# Substitutions in a minibinder designed against AhpD

The target is alkyl hydroperoxide reductase AhpD.

Target sequence: MSERLDFNQANPAALKPMRGLEQYIAQSSIEKSLAELVRLRASQINGCAFCVDMHTADARKGGEDERRLATVCVWQETHLFTDRERAALAWTEALTRIATQPVTDKLYDELSTHFSEAERVDLTLLIGSINTWNRFAIAFRKPLP

Starting binder sequence: MTPEEYLKLLDEKEAEFRELVKDPGYDVYDAKDIAYDAAWLYADFLLEYGTKSPEAKALYKEAFDYADYAAGDDPDKFYSIVDKIRKYIESKQ

Predicted starting complex, target first:
């Protein structure tokens, strides 16, 4: 499949606000390992090959366990993720599938058990950010390196 | 910003990166952030002063590919990219 457009080169000014979001998230209380799991899971659901490849590589460089990386797509069926990580992954799945699946009070209550009010907003921003990146990469067919 | 100001900021990012990688346990995400900062300095310069030459486009792709995939794995690659960006900016003064 050929690239449709190199969107980074075509209009860098449009992407500069996205850099601001990523810089904010990097300074937030959301731990970096968790953020990568969220990014990877959203990217898998959206089918973004570039994003799955990049975030898998990043997580591995950051010291993530290979079994956890291999099973994040089926996290519900494993004991390998903490309750905080499971709440974040459930939130990620719901918000990534927001057009077709409800964001329930039960899901939010579980999130509230593990994340402060500020952290819930930050996590939601992270999920929005990666979903936006996924859309750019998919829409313009960003190639694997 | 002026080309001189871009060059100063670029030099600061190179210095940050050199300091970061002295610690063998450095955070790969910090390396990635610095690499993106340098790539964005070049992107901003291109928007303000640049032309769409094949050479400028190739360097743009090289800088962002490094930030995406290789940040911290090959410091000499980063320094090579920064040197190319510096030379490009100097050529437009």
């Amino acid at each position: 499949m050929s690239e449709r457009l190199d969107f980074n080169q075509a209009n860098p000014a449009a992407l500069k606000p996205m850099r601001g979001l990523e810089q904010y998230i990097a300074q937030s209380s959301i731990e970096k390992s968790l953020a990568e799991l969220v990014r990877l899971r959203a990217s898998q659901i959206n089918g973004c090959a570039f994003c799955v490849d990049m975030h898998t590589a990043d997580a591995r460089k950051g010291g993530e366990d290979e079994r956890r990386l291999a099973t994040v797509c089926v996290w519900q069926e494993t004991h390998l993720f903490t309750d905080r990580e499971r709440a974040a992954l459930a939130w990620t799945e719901a918000l990534t599938r927001i057009a077709t699946q409800p964001v329930t009070d039960k899901l939010y209550d579980e999130l509230s058990t593990h994340f402060s009010e500020a952290e819930r907003v930050d996590l939601t921003l992270l999920i929005g950010s990666i979903n936006t990146w996924n859309r750019f990469a998919i829409a313009f067919r960003k190639p694997l390196p | 910003m002026t080309p001189e100001e871009y060059l100063k900021l670029l030099d600061e990012k190179e210095a940050e990166f050199r300091e970061l990688v002295k610690d063998p346990g450095y955070d790969v995400y910090d390396a990635k952030d610095i690499a993106y900062d340098a790539a964005w300095l070049y992107a901003d310069f291109l928007l303000e002063y640049g032309t769409k030459s094949p050479e400028a486009k190739a360097l743009y792709k090289e800088a962002f590919d490094y930030a995406d995939y290789a940040a911290g794995d090959d410091p000499d690659k980063f320094y090579s990219i920064v040197d190319k960006i510096r030379k490009y900016i100097e050529s437009k003064q």

All structures and substitution effects described here come from computational predictions, not measurements.

## Trial 1: L47F and K57Q

Together, L47F in helix 2 and K57Q in helix 3 weaken the modelled interaction, so the starting design remains the running best. Leu47 rests against target Pro12 and Ala13, whereas Phe47 keeps only Ala13. Gln57, like the lysine, touches and hydrogen-bonds to target Gln9. Losing the proline contact may matter, but neither substitution is isolated.

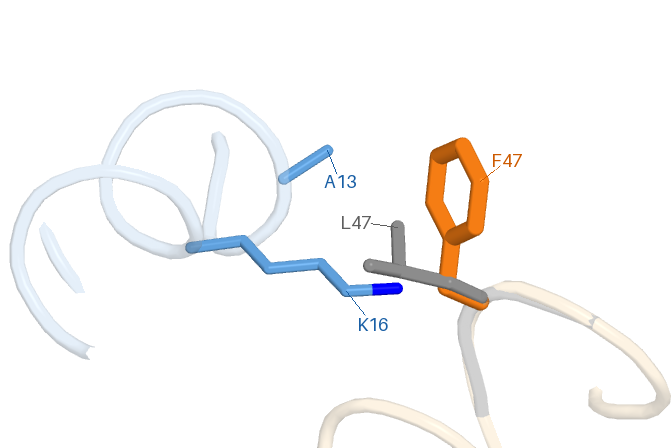
L47F near target Ala13 and Lys16 (blue), with the old side chain gray, the new one orange and the old binder superposed on the new pose. Throughout, dashed lines are the polar contacts of just the one model drawn; the text follows the consensus of the predictions, so the two can differ.

## Trial 2: D33N and T51P

The modelled interaction gets stronger with D33N and T51P, and both are carried forward. In helix 2, Asn33 gives up the aspartate's salt bridge to target Arg19 but retains a backbone hydrogen bond with it. Binder Asp30 gains a salt bridge to target Lys32. Loop position 51 has no persistent target contact before or after, although proline could act by stiffening the loop, so the credit cannot be divided.

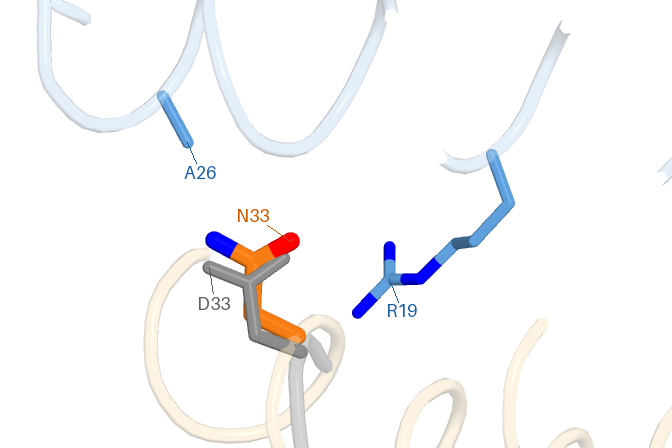
D33N with target Arg19 and Ala26.

## Trial 3: D68M

D68M, in helix 3, gives a weaker modelled interaction and is discarded. Asp68 lies against target Met54, and methionine reaches Phe50 as well. However, binder Tyr69 loses its hydrogen bond to target Asp53, and binder Asp73 no longer packs against target Lys61. The added hydrophobic contact apparently fails to offset these losses.

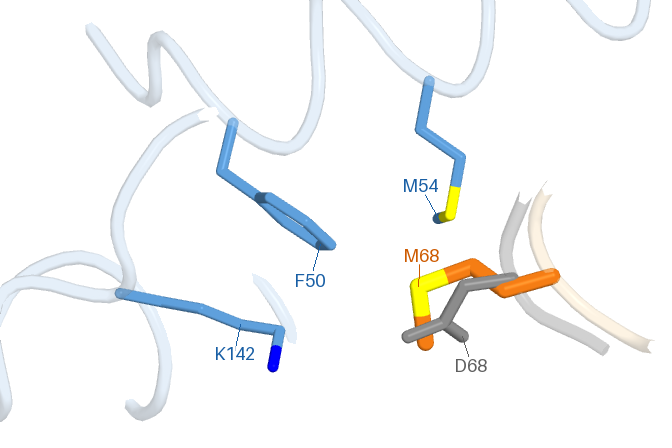
D68M with target Phe50, Met54 and Lys142.

## Trial 4: D27A

The loop substitution D27A leaves the modelled interaction about the same and is not kept. A salt bridge to target Lys32 becomes a packing contact. Elsewhere, gains and losses may cancel: binder Tyr29 gains a hydrogen bond to target Glu22, for example, while binder Asp44 loses its salt bridge to target Lys16.

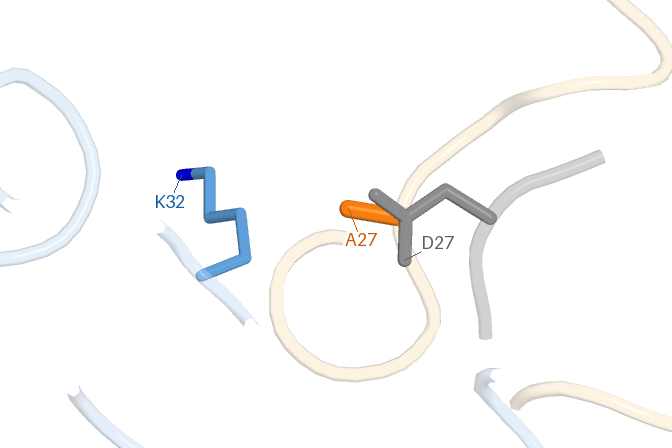
D27A beside target Lys32.

## Trial 5: F64Y and Y69R

With F64Y and Y69R, both in helix 3, the modelled interaction is essentially unchanged, and the running best stands. Phe64 only grazes target Asn8, whereas Tyr64 sits against it and hydrogen-bonds to target Asp6. Arg69 keeps the contacts with target Lys61 and Pro145 but loses the tyrosine's packing against Phe50 and Met54 and its hydrogen bond to Asp53. A gain at one position may mask a loss at the other.

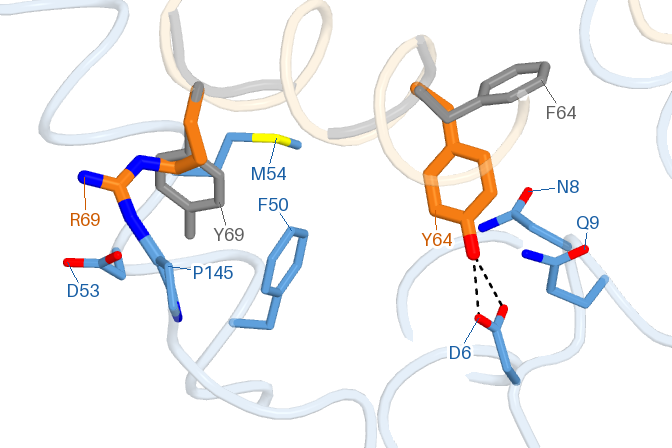
Y69R and F64Y with target Asp6, Asn8, Gln9, Phe50, Asp53, Met54 and Pro145.

## Trial 6: K32I and Y69H

Combining K32I in helix 2 with Y69H makes the modelled interaction far weaker, and the pair is dropped. In the running best, binder Lys32 forms a salt bridge with target Asp58, and binder Tyr69 covers target Phe50, Met54 and Pro145. Isoleucine has no charge and histidine offers a smaller ring, so either could be responsible. The variant cannot be placed reliably on the target, leaving its contacts unknown.

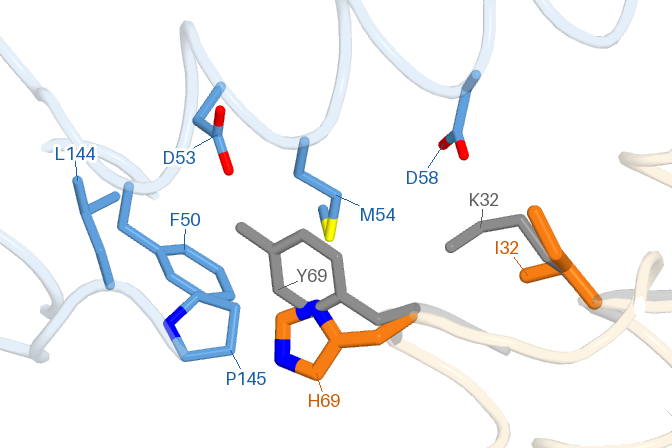
Y69H and K32I overlaid on the earlier design's pose, near target Phe50, Asp53, Met54, Asp58 and Pro145.

## Trial 7: L47H

L47H strengthens the modelled interaction and joins the running best. Histidine keeps the leucine's contact with target Pro12 and releases Ala13. Farther away, binder Tyr29 and Asn33 gain hydrogen bonds to the side chain and backbone of target Glu22, respectively, while binder Asp27 and Asp44 lose their salt bridges. The benefit may come from a reseating of helix 2, since the local contacts alone do not explain it.

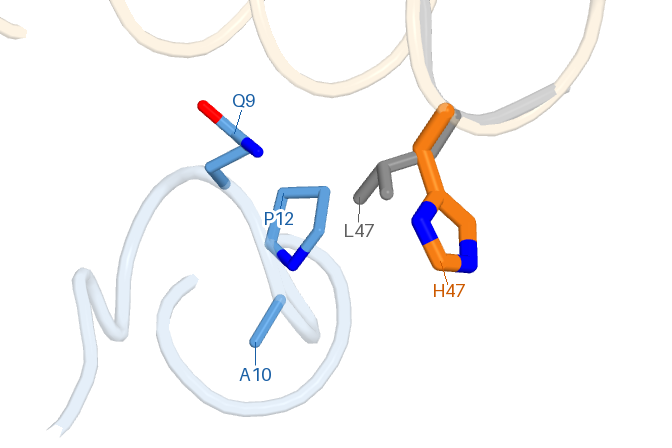
L47H near target Gln9, Ala10 and Pro12, with the old binder superposed on the new pose.

## Trial 8: N33M

The modelled interaction becomes much weaker with N33M, so Asn33 stays. Asparagine hydrogen-bonds to target Arg19 and the backbone of Glu22. Methionine lies against target Glu22 and Gln23 without those bonds, and binder Tyr36 loses contact with target Arg19. This site seems to suit a compact amide, which can donate a side-chain hydrogen bond as neither methionine nor charged aspartate can.

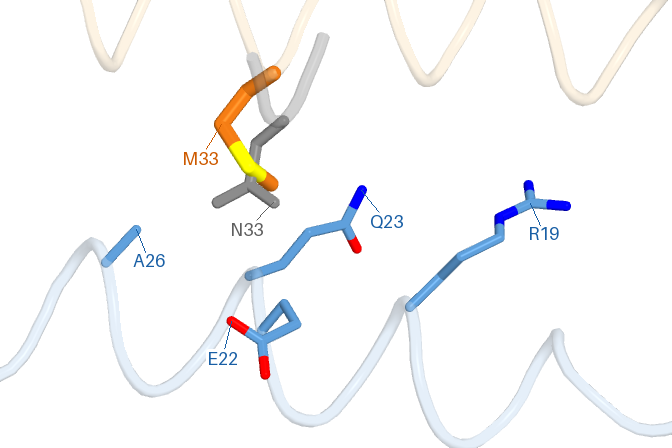
N33M with target Arg19, Glu22, Gln23 and Ala26.

## Trial 9: D44P

D44P sharply weakens the modelled interaction and is rejected. Asp44 rests on target Pro12, which the new proline scarcely reaches. Proline lacks a backbone amide hydrogen and probably distorts helix 2. Consistent with this, binder Tyr29 and Asn33, several turns away, lose their hydrogen bonds to target Glu22.

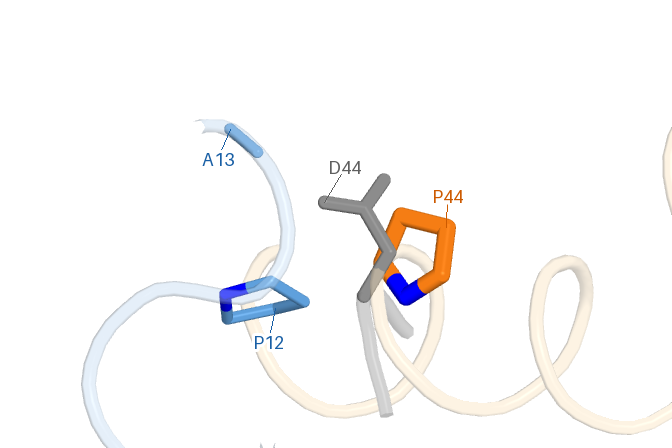
D44P with target Pro12 and Ala13.

## Trial 10: A43G

A43G, also in helix 2, produces a far weaker modelled interaction and is not retained. Ala43 only brushes target Asn8 and Pro12, and glycine still brushes Pro12, so direct contacts explain little. Glycine's flexibility may destabilize the helix, which would fit binder Tyr29 losing its contacts with target Glu22 and Arg39.

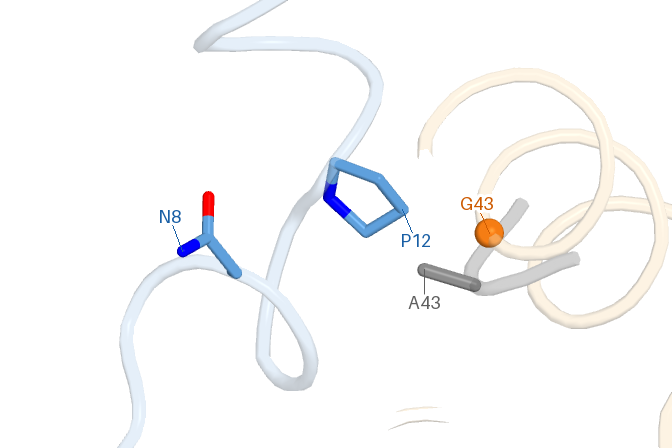
A43G with target Asn8 and Pro12.

## Trial 11: A43V and D68R

When A43V is paired with D68R, the modelled interaction weakens greatly, and neither is kept. No dependable placement emerges for this variant. In the running best, Asp68 contacts target Phe50 and Met54 and forms a salt bridge with Lys142, which arginine would be expected to repel. Valine is bulkier than the lightly contacting Ala43 and less suited to a helix, so both substitutions may contribute.

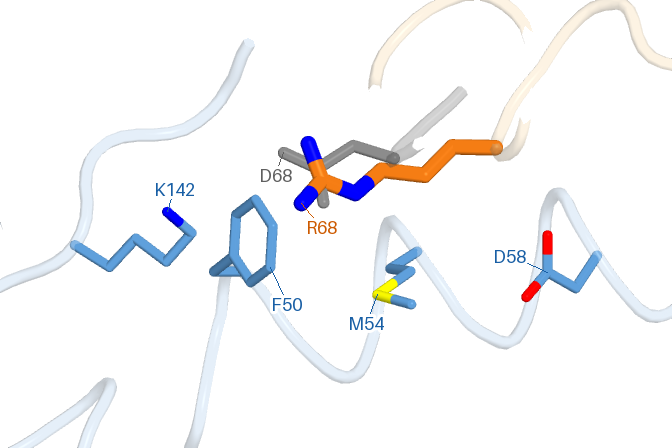
D68R with target Phe50, Met54, Asp58 and Lys142.

## Trial 12: F64Y

On its own, F64Y makes the modelled interaction stronger and is carried forward. Both rings lie against target Asn8, and binder Asp73 loses its packing against target Lys61, so the contacts do not account for the gain. A hydroxyl may simply suit these polar surroundings. The result suggests that Y69R offset a benefit in trial 5, although that design lacked His47.

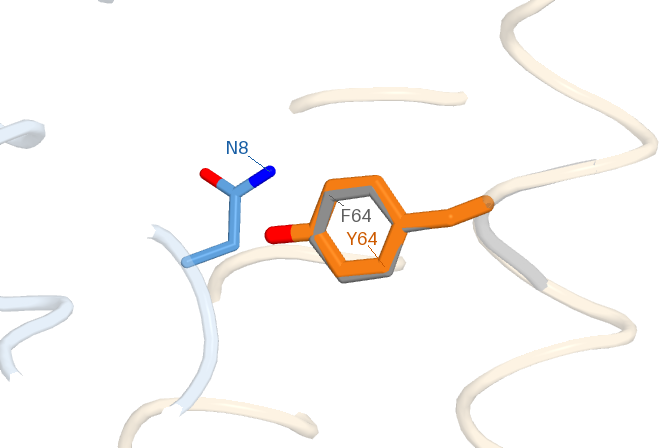
F64Y beside target Asn8.

## Trial 13: H47E

A much weaker modelled interaction follows H47E, and His47 is retained. The histidine ring sits on target Pro12, whereas glutamate only skims Ala13. Binder Tyr29 also loses its hydrogen bonds to target Glu22 and its contact with Ala26. A carboxylate is probably a poor match for the small nonpolar patch facing position 47.

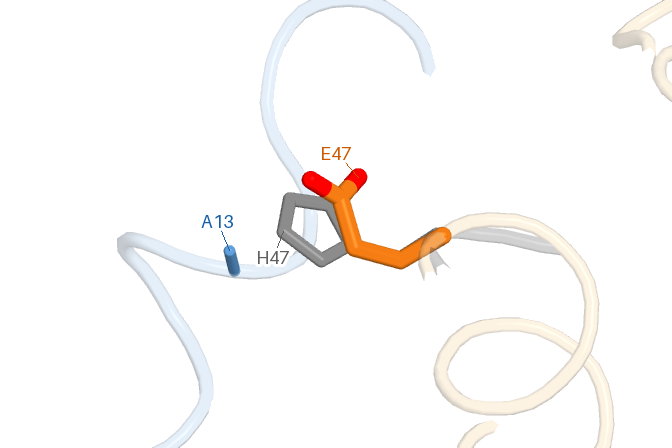
H47E near target Ala13, with the old binder superposed on the new pose.

## Trial 14: A43I and Y64N

A43I and Y64N together leave the modelled interaction far weaker and are discarded. Ile43 makes fuller contact than alanine, pressing against target Gln9 and Pro12. Asn64 loses the tyrosine's contact with target Asn8 and only just reaches Lys142. Binder Tyr29 again parts from target Glu22 and Ala26. Added bulk at position 43 may shift the binder, but the missing ring could equally be responsible.

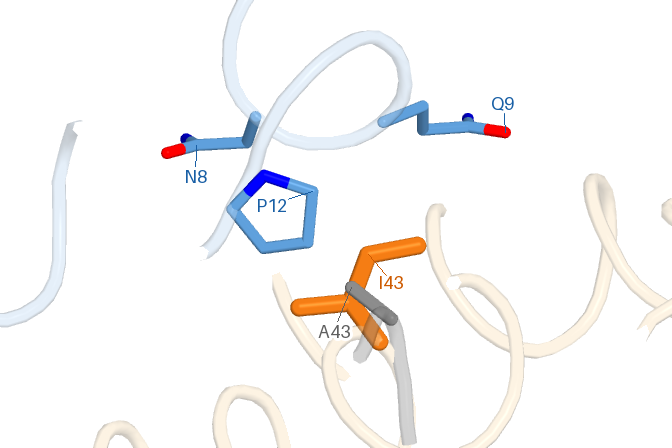
A43I with target Asn8, Gln9 and Pro12.

## Trial 15: D27S

D27S makes little difference to the modelled interaction, and the running best is unchanged. Asp27 lies against target Lys32, with which serine makes only marginal contact. Together with D27A, this suggests that the loop position tolerates small neutral side chains.

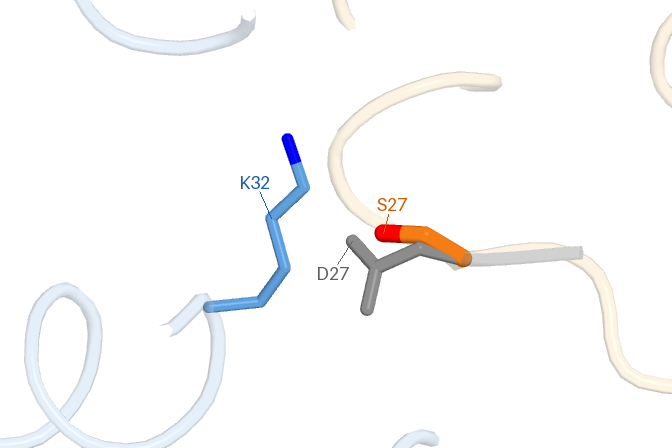
D27S beside target Lys32.

## Trial 16: D30Q

The modelled interaction gets weaker with D30Q in helix 2, so Asp30 remains. Aspartate forms a salt bridge with target Lys32, while glutamine makes no lasting target contact. Binder Asp27 pairs with that lysine instead, but the negative charge appears more useful at position 30.

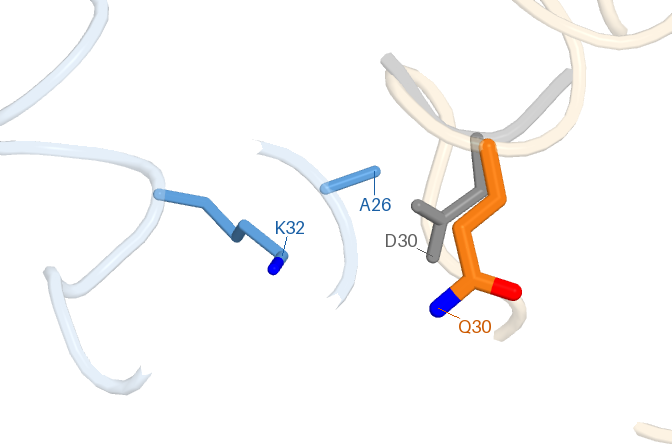
D30Q with target Ala26 and Lys32.

## Trial 17: Y29K

Y29K, early in helix 2, weakens the modelled interaction and is set aside. Tyr29 hydrogen-bonds to target Glu22 and Arg39 and nestles against Ile25, Ala26 and Lys32. Lysine instead forms salt bridges with target Glu36 and Asp58, but lies near the like-charged Arg39. The new ion pairs apparently cannot replace the tyrosine's combination of packing and hydrogen bonding.

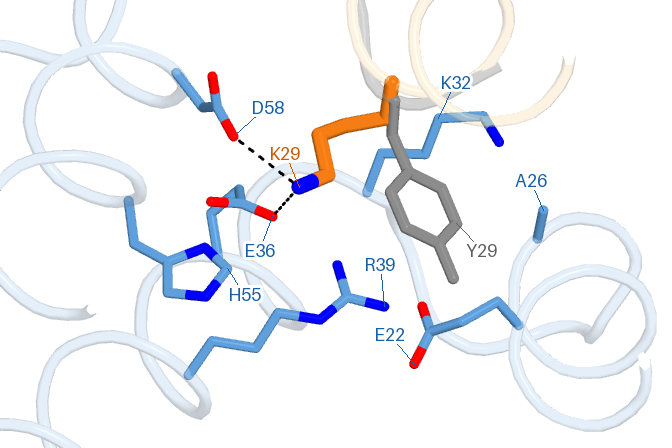
Y29K with target Glu22, Ala26, Lys32, Glu36, Arg39 and Asp58.

## Trial 18: D73R

With the loop substitution D73R, the modelled interaction is far weaker, and Asp73 is kept. Aspartate forms a salt bridge with target Lys61, whereas arginine merely grazes target Ala57 and Asp58. Binder Tyr29 also loses its contacts with target Glu22 and Ala26. Reversing the charge probably turns attraction to the lysine into repulsion.

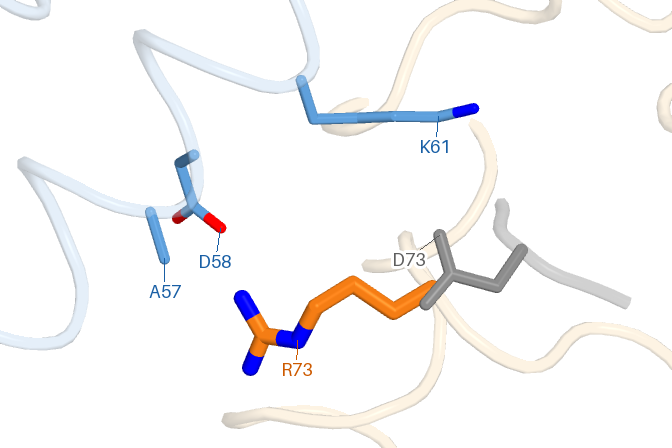
D73R with target Ala57, Asp58 and Lys61.

## Final design and target preferences

The overall best design, from trial 12, carries D33N, L47H, T51P and F64Y. Its modelled interaction is far stronger than that of the starting design, and its interface is predicted with confidence.

Final binder sequence: MTPEEYLKLLDEKEAEFRELVKDPGYDVYDAKNIAYDAAWLYADFLHEYGPKSPEAKALYKEAYDYADYAAGDDPDKFYSIVDKIRKYIESKQ

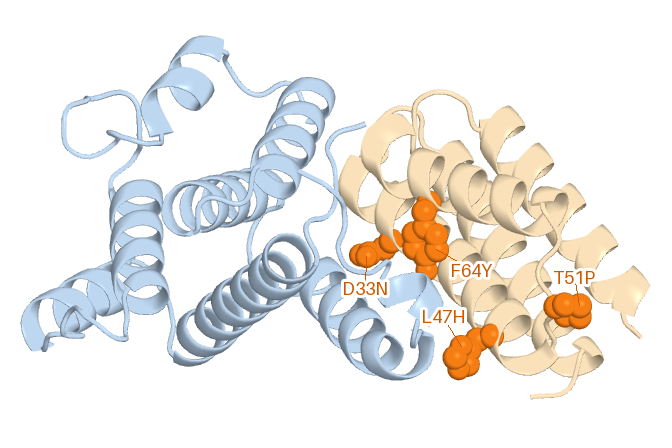
The final complex, with the target pale blue, the binder pale orange and the side chains that differ from the start as orange spheres.

The predictions favor an interface carried by binder helices 2 and 3. On helix 2, they prefer tyrosine at 29, between target Glu22 and Arg39, and an acid at 30, facing target Lys32. They also favor a small amide at 33 for target Arg19 and Glu22, and histidine at 47 against target Pro12. Binder Tyr36, Asp37 and Trp40 contact the target between Pro12 and Gln23 but are untested, and binder Lys32, paired with target Asp58, is never varied alone.

On helix 3, the predictions favor tyrosine at 64, beside target Asn8, and aspartate at 68, near target Lys142. Paired substitutions suggest keeping Tyr69 over target Phe50, Asp53 and Met54. In the following loop, an acid at 73 complements target Lys61.

The predictions disfavor proline at binder position 44, glycine and possibly branched residues at 43, glutamate at 47, methionine at 33 or 68, and positive charge at 29 or 73. New contacts appear to be of little value when they displace well-matched hydrogen bonds and aromatic packing.